The target, a methylated-DNA-[protein]-cysteine S-methyltransferase DNA binding domain-containing protein, has this sequence: MNPEFREAVYQIIAAIPPGKVSSYGAVARQAGFPHHARFVGRLMSQLPEDTRLPWHRVLRSDRHIALVGTPAGQIQIQRLRDENIPVINDRVPKPYFLVPQ

The starting binder is a nanobody: DVQLVESGGGLVQAGGSLRLSCAASGFTSSNGEMYWGRQAPGKGREWVSGITLISGVHAYASSVKGRFTISRDNAKNTLYLQMNNLKPEDTALYYCAKGPFVVGDISELDEYAYWGQGTQVTVSS

Computed backbone of the complex, before any changes:
Amino acid sequence: MNPEFREAVYQIIAAIPPGKVSSYGAVARQAGFPHHARFVGRLMSQLPEDTRLPWHRVLRSDRHIALVGTPAGQIQIQRLRDENIPVINDRVPKPYFLVPQ
Amino acid sequence: DVQLVESGGGLVQAGGSLRLSCAASGFTSSNGEMYWGRQAPGKGREWVSGITLISGVHAYASSVKGRFTISRDNAKNTLYLQMNNLKPEDTALYYCAKGPFVVGDISELDEYAYWGQGTQVTVSS
Repeated sequence: MNPEFREAVYQIIAAIPPGKVSSYGAVARQAGFPHHARFVGRLMSQLPEDTRLPWHRVLRSDRHIALVGTPAGQIQIQRLRDENIPVINDRVPKPYFLVPQ
Repeated sequence: DVQLVESGGGLVQAGGSLRLSCAASGFTSSNGEMYWGRQAPGKGREWVSGITLISGVHAYASSVKGRFTISRDNAKNTLYLQMNNLKPEDTALYYCAKGPFVVGDISELDEYAYWGQGTQVTVSS
């Protein structure tokens, strides 16, 4: 994995404000590699459970919670709701997305 | 270096119970998720139940919720799956896995995980 891409992705995710979300595709585009959404997912898989990175604010481009039904999905939904972001039918409504998808 | 050895499978009649065990070794981080997956003949792998290794948050696939209970014994480094009210559709090879906490899609969990060879569970009517 390109270390400059990894650092850019982490900085972009860290900058997502409370109350807003982004997508794997949008993060990849902001990092300068618009076709690398899968590699953003791979970088997310390297995060420890106790990370301070706001991974919960990164969703699929179709606005779905990717891990619904798993422990991480439960944590993600609860953290989004704690920030007053609704999760409806396993999706976050479009106005909460920081950039257009 | 990571080793996961499943046991406790077998043949059981519908309505019966089994307890699966997974003896784990070879990793020094309690980070990530341990989970049970299953694979029925001619089907893809299905995530069944998982537990996070730091906070102990657990969850279940909808098909097993209320019937299966995941637990772990940190002193023995062993993961358990208590399976009650078994149905013929629960017939599968059950495997234990140690994987990442987060992935971009649930279908990618096995790609990033270490997993054992599995233990067969067969539920007859």

The site spans target residues 38–50 and 66–79, a mix of helix and loop, along with Tyr24, Trp55 and Arg60. The nanobody meets it with its binding loops, CDR1 to CDR3, and framework Trp47. Numbering is sequential along each chain.

Every structure and effect described here comes from computational prediction, not measurement. Each variant is built on and compared with the reference, the best design so far, and its substitutions are kept only if it does better.

## Positions 101 and 111

What does p.Phe101Tyr + p.Glu111His do? It is predicted to be very harmful. In CDR3, Phe101 rests against target Glu49, Trp55, Ala72 and Ile75; tyrosine adds a hydroxyl and loses Ala72. His111 gives up the glutamate's salt bridge to target Arg38, and binder Thr52 stops packing against Glu49. Either substitution could be responsible.

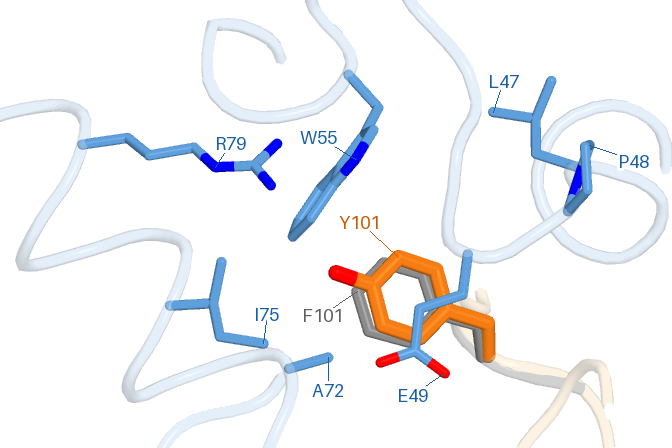
The p.Phe101Tyr substitution, old side chain gray and new orange, with target residues including Glu49, Trp55 and Ile75 in blue. Throughout, dashed lines are the polar contacts of just the one model drawn; the text follows the consensus of the predictions, so the two can differ.

## Positions 102 and 104

How does CDR3 take p.Val102Gly + p.Gly104Ser? The pair is predicted to be severely harmful, leaving no reliable binding arrangement. Val102 ordinarily touches target Met44 and Trp55 and bonds backbone to backbone with Ser45, while Gly104 grazes target Tyr24, Gly41 and Ala66. Removing valine may loosen the loop, or serine may crowd it.

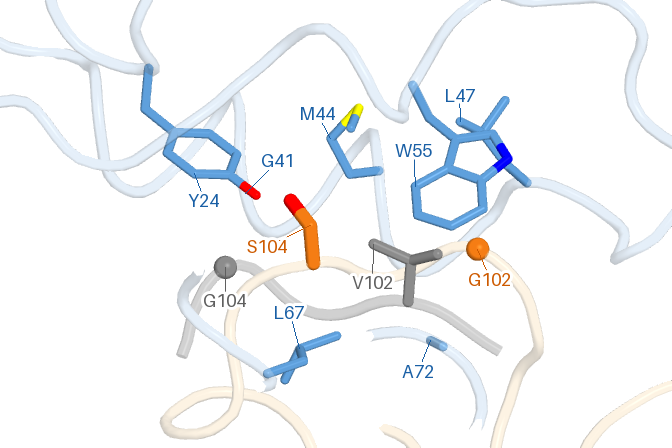
Both p.Val102Gly and p.Gly104Ser, overlaid on the reference pose near target Tyr24, Met44 and Trp55.

## Positions 106 and 112

What about p.Ile106Pro + p.Tyr112Phe? This is predicted to be harmful. Binder residue 106 moves from target Thr70 to Ala66 and Leu67, while Phe112 keeps target Ser45 and adds Arg42. Binder Asn31 loses its hydrogen bond to the target's Glu49 backbone. Proline may reshape CDR3, though its effect is not isolated.

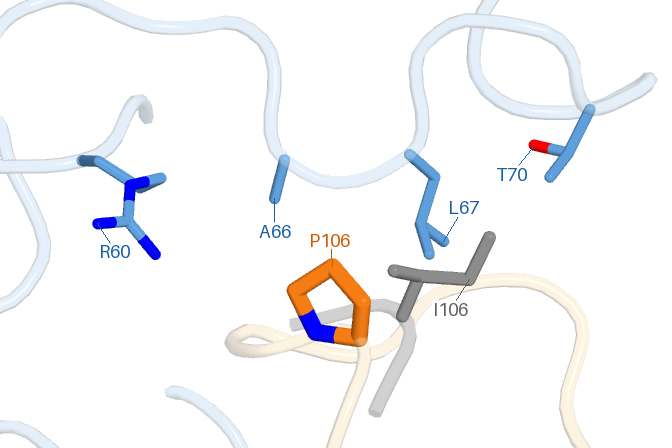
The p.Ile106Pro substitution beside target Ala66, Leu67 and Thr70.

## Positions 52 and 104

What follows from p.Thr52Asp + p.Gly104Leu? It is predicted to be very harmful, and the nanobody's placement becomes uncertain. Thr52 in CDR2 hydrogen-bonds to target Glu49, which aspartate might repel. Leucine also demands room near target Tyr24 that glycine does not need.

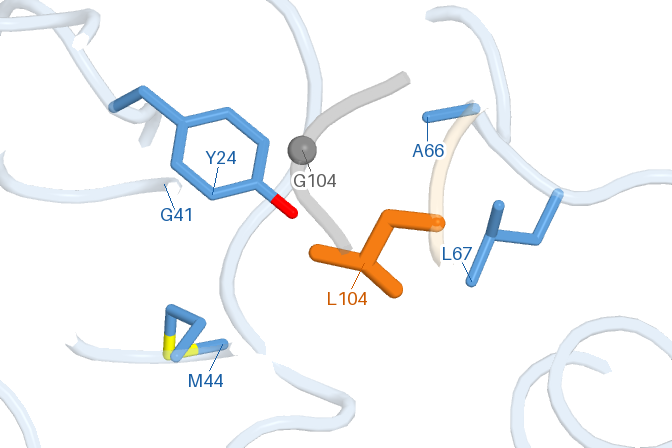
The p.Gly104Leu substitution on the reference pose, near target Tyr24, Gly41 and Ala66.

## Positions 58 and 106

Which way does p.His58Thr + p.Ile106Leu go? The variant is predicted to be harmful. Binder His58 only brushes the target, whereas Thr58 bonds through its backbone to target Gln74. Leu106 trades target Thr70 for Leu67. Proline also loses Thr70, suggesting that this contact matters.

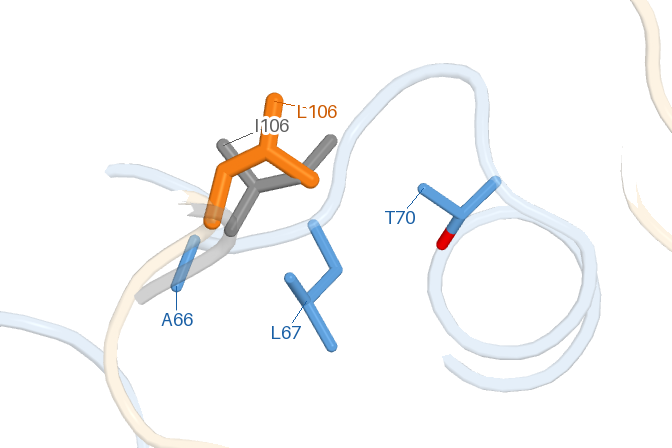
The p.Ile106Leu substitution with target Ala66, Leu67 and Thr70.

## Positions 31 and 101

How does p.Asn31Met + p.Phe101Leu fare? It is predicted to be strongly harmful, with no dependable pose. Asn31 in CDR1 touches target Pro48 and bonds to the Glu49 backbone. Methionine lacks that amide, and leucine may fill the space beside target Trp55 less well than a flat ring.

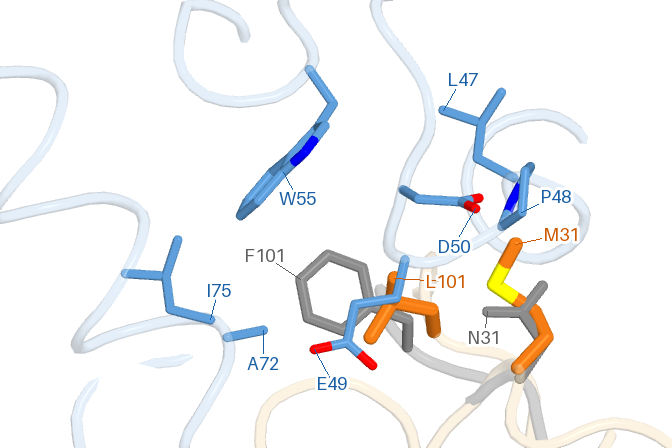
Both p.Asn31Met and p.Phe101Leu on the reference pose, near target Pro48, Glu49 and Trp55.

## Positions 55 and 101

And p.Ser55His + p.Phe101Asn? This too is predicted to be very harmful, and the complex cannot be modelled confidently. Histidine may disturb the hydrogen bonds from binder Ser55 to target Glu49, while asparagine puts a small polar group into the largely hydrophobic surroundings of binder Phe101.

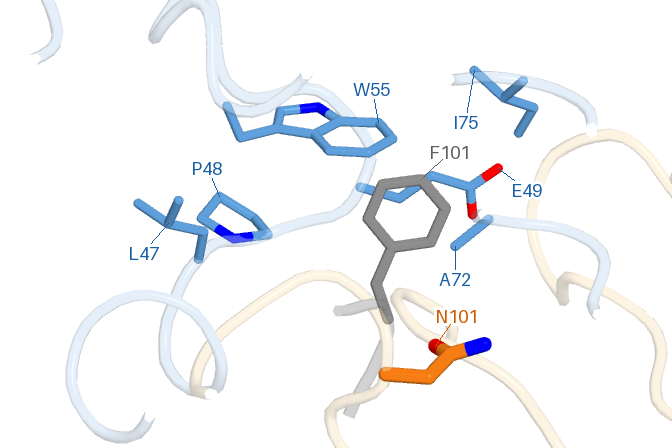
The p.Phe101Asn substitution on the reference pose, among target Trp55, Ala72 and Ile75.

## Positions 101 and 111 again

What should we expect of p.Phe101Ile + p.Glu111Tyr? The combination is predicted to be severely harmful, without a trustworthy pose. Isoleucine is hydrophobic but branched rather than flat, and neutral tyrosine cannot form the salt bridge to target Arg38. Shape and charge may both contribute.

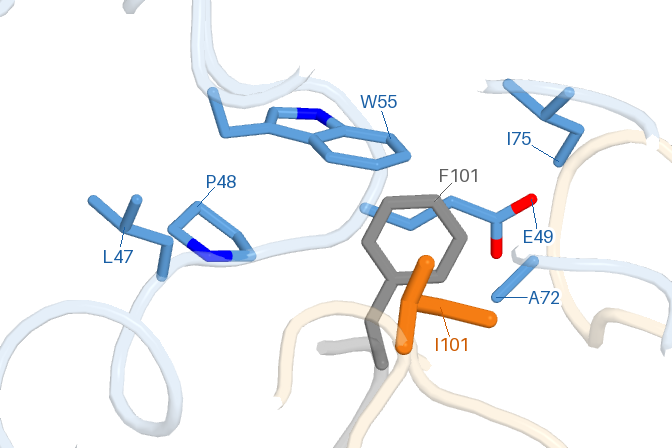
The p.Phe101Ile substitution facing target Glu49, Trp55 and Ile75.

## Positions 54 and 105

What happens with p.Ile54Leu + p.Asp105Arg? It is predicted to be helpful and becomes the reference. Leu54 in CDR2 keeps isoleucine's backbone hydrogen bond to target Glu49 and its packing against Glu49 and Asp50. Arg105 in CDR3 forfeits a salt bridge to target Arg60 and merely skims Ala66 and Leu67, while binder Leu53 loses its backbone bond to Glu49. These contacts do not explain the gain.

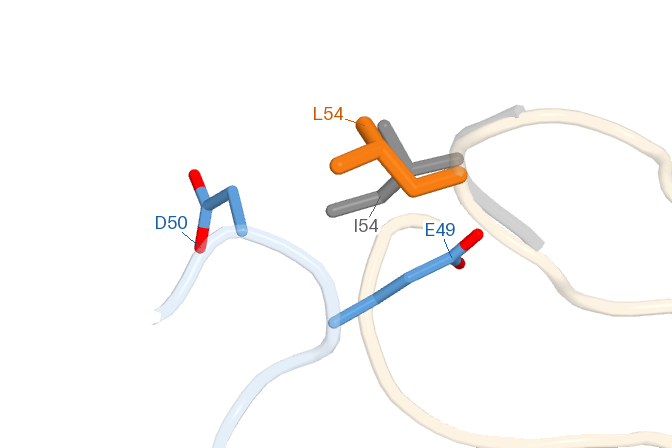
The p.Ile54Leu substitution beside target Glu49 and Asp50.

## Positions 101 and 102

How does the new reference respond to p.Phe101Arg + p.Val102Leu? The change is predicted to be very harmful, and no clear pose emerges. Arginine would bring a charge into the hydrophobic space by target Trp55 and Ile75, and the longer leucine may crowd target Met44.

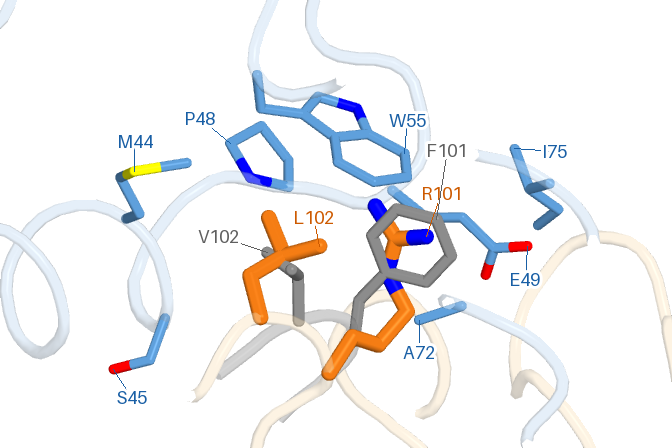
Both p.Phe101Arg and p.Val102Leu, with target Met44, Trp55 and Ile75.

## Positions 55 and 106

Where does p.Ser55Arg + p.Ile106Met lead? The pair is predicted to be helpful, and both substitutions join the reference. Arg55 loses serine's side-chain hydrogen bond to target Glu49 but keeps the backbone bond and lies against Glu49 and Asp50. Those acids plausibly suit its positive charge, despite target Arg79 nearby. Flexible Met106 reaches target Leu67 while retaining Thr70, which neither proline nor leucine manages. Either substitution may supply the gain.

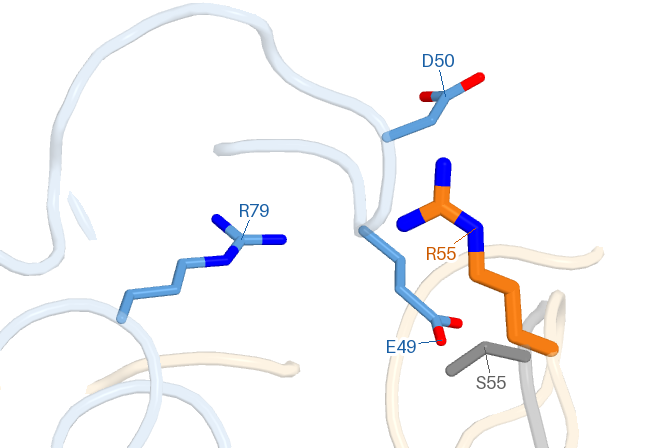
The p.Ser55Arg substitution near target Glu49, Asp50 and Arg79.

## Positions 53 and 101

What comes of p.Leu53Arg + p.Phe101Thr? It is predicted to be strongly harmful, leaving the binding geometry unresolved. Binder Leu53 hardly meets target Glu49, so suspicion falls on replacing the well-packed ring with small, polar threonine, although arginine may contribute.

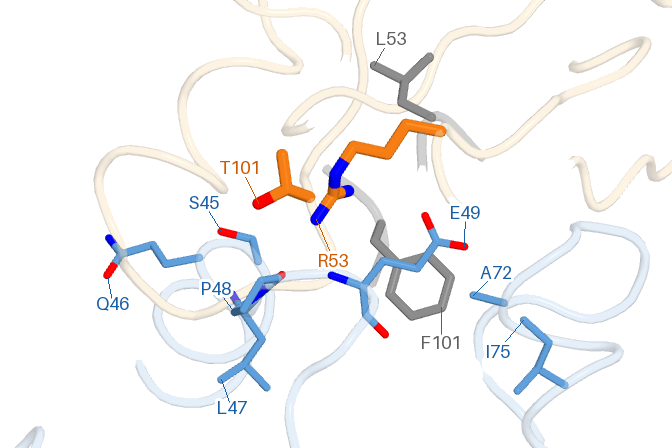
Both p.Leu53Arg and p.Phe101Thr on the reference pose, near target Glu49, Ala72 and Ile75.

## Positions 59 and 108

What is the effect of p.Ala59Leu + p.Glu108Trp? This variant is predicted to be very harmful and cannot be placed reliably. Ala59 in CDR2 sits against target Thr70 and Pro71, while Glu108 in CDR3 lightly touches target Arg38. Both replacements add bulk that may not fit, and tryptophan also removes a complementary charge.

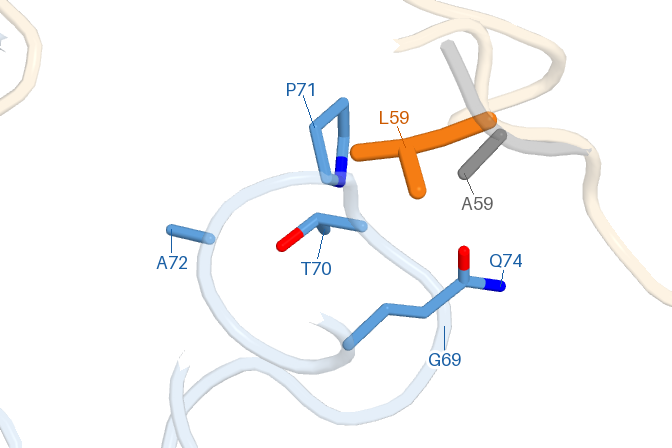
The p.Ala59Leu substitution on the reference pose, by target Thr70 and Pro71.

## Positions 57 and 101

How about p.Val57Leu + p.Phe101Tyr? Though chemically modest, the pair is predicted to be severely harmful, with an uncertain pose. Binder Val57 touches target Pro71 and shares target Ile75 with binder Phe101, so enlarging either may crowd this region. Tyrosine at 101 has now fared badly with different partners.

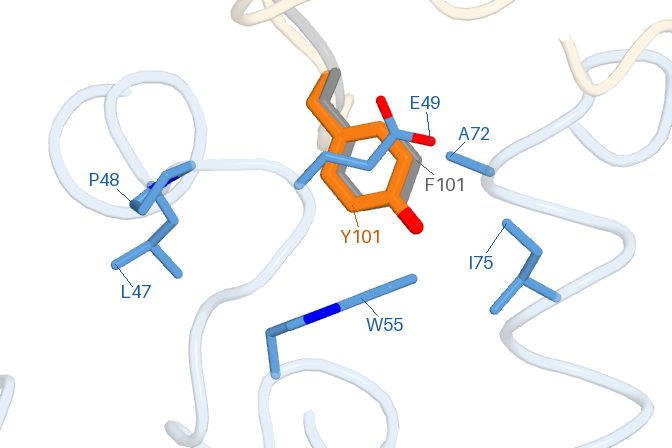
The p.Phe101Tyr substitution among target Trp55, Ala72 and Ile75.

## Positions 103 and 112

What does p.Val103Pro + p.Tyr112Ile bring? It is predicted to be very harmful. Pro103 keeps target Leu67 and adds Ala72 and a backbone hydrogen bond to Tyr24. However, Ile112 only grazes target Ser45, where tyrosine covers Arg42 and Ser45, and binder Met106 loses target Thr70. The lost packing may outweigh the additions.

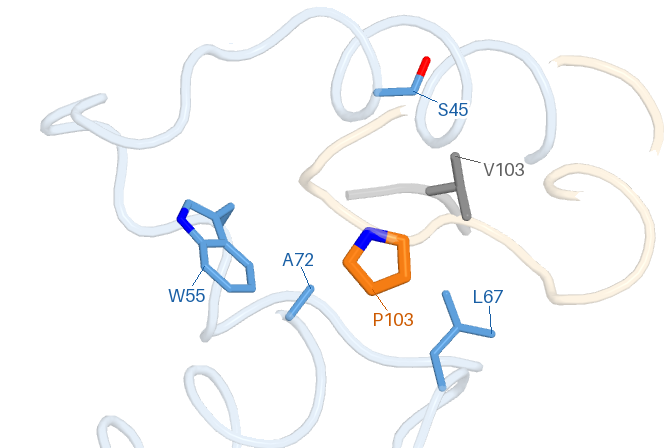
The p.Val103Pro substitution with target Trp55, Leu67 and Ala72.

## Positions 52 and 109

How does p.Thr52Tyr + p.Leu109Trp turn out? It is predicted to be strongly harmful, yielding no convincing complex. Binder Thr52 fits against target Glu49 and Pro71, and binder Leu109 against target Leu67. Large rings may overfill these spaces, and tyrosine probably cannot reproduce threonine's hydrogen bond.

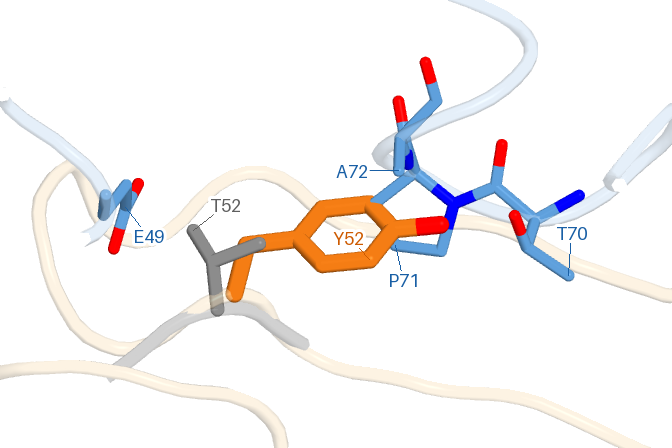
The p.Thr52Tyr substitution on the reference pose, near target Glu49 and Pro71.

## Positions 100 and 111

What do we get from p.Pro100Asn + p.Glu111Gln? The pair is predicted to be very harmful. Asn100 still touches target Ser45, but neutral Gln111 loses the salt bridge to target Arg38, and binder Tyr112 leaves Ser45. New hydrogen bonds, from binder Arg55 to the target's Glu49 backbone and from the binder's Gly104 backbone to target Tyr24, apparently do not compensate. Lost charge or lost proline rigidity could be the cause.

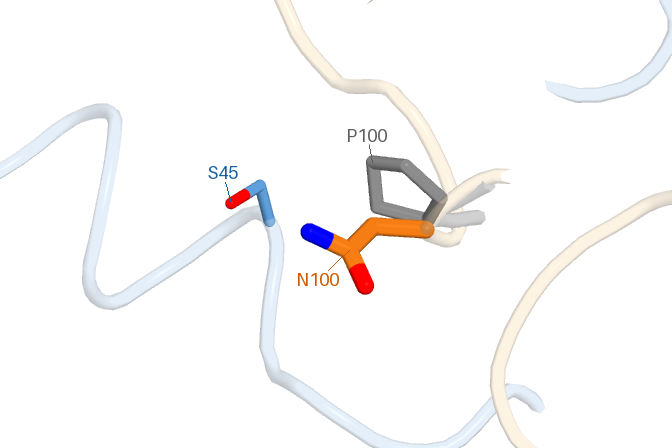
The p.Pro100Asn substitution beside target Ser45.

## What the predictions favor

The best design carries p.Ile54Leu + p.Ser55Arg + p.Asp105Arg + p.Ile106Met and is predicted to be far better than the start, with a confidently modelled interface: DVQLVESGGGLVQAGGSLRLSCAASGFTSSNGEMYWGRQAPGKGREWVSGITLLRGVHAYASSVKGRFTISRDNAKNTLYLQMNNLKPEDTALYYCAKGPFVVGRMSELDEYAYWGQGTQVTVSS

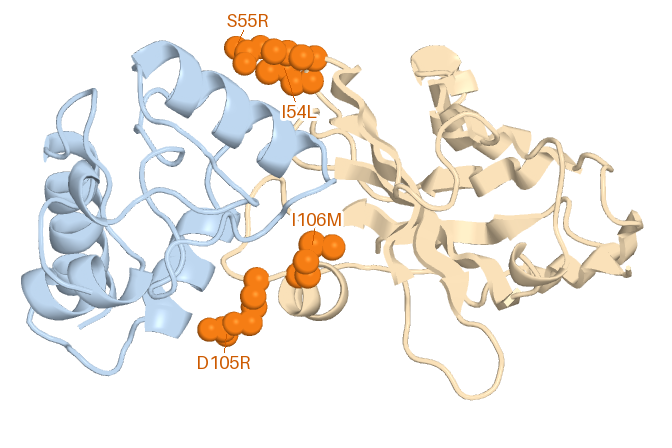
The final complex, target pale blue and binder pale orange, with substituted side chains as orange spheres.

Because substitutions always come in pairs here, preferences at single positions are inferences. The clearest is for binder Phe101 against target Trp55, Ala72 and Ile75: every variant replacing it fares far worse. Elsewhere in CDR3, the predictions favor valine at 102 against target Met44, methionine at 106 spanning target Leu67 and Thr70, an acid at 111 opposite target Arg38, and an aromatic ring at 112 over target Arg42 and Ser45. The salt bridge from binder position 105 appears dispensable.

In CDR2, they favor Thr52 and the backbones of Leu54 and Arg55 hydrogen-bonding to target Glu49, with compact Val57 and Ala59 joining framework Trp47 around target Pro71. They argue against an acid or a large ring at binder position 52, extra bulk at 57, 59 or 104, neutralizing Glu111 and, above all, replacing Phe101.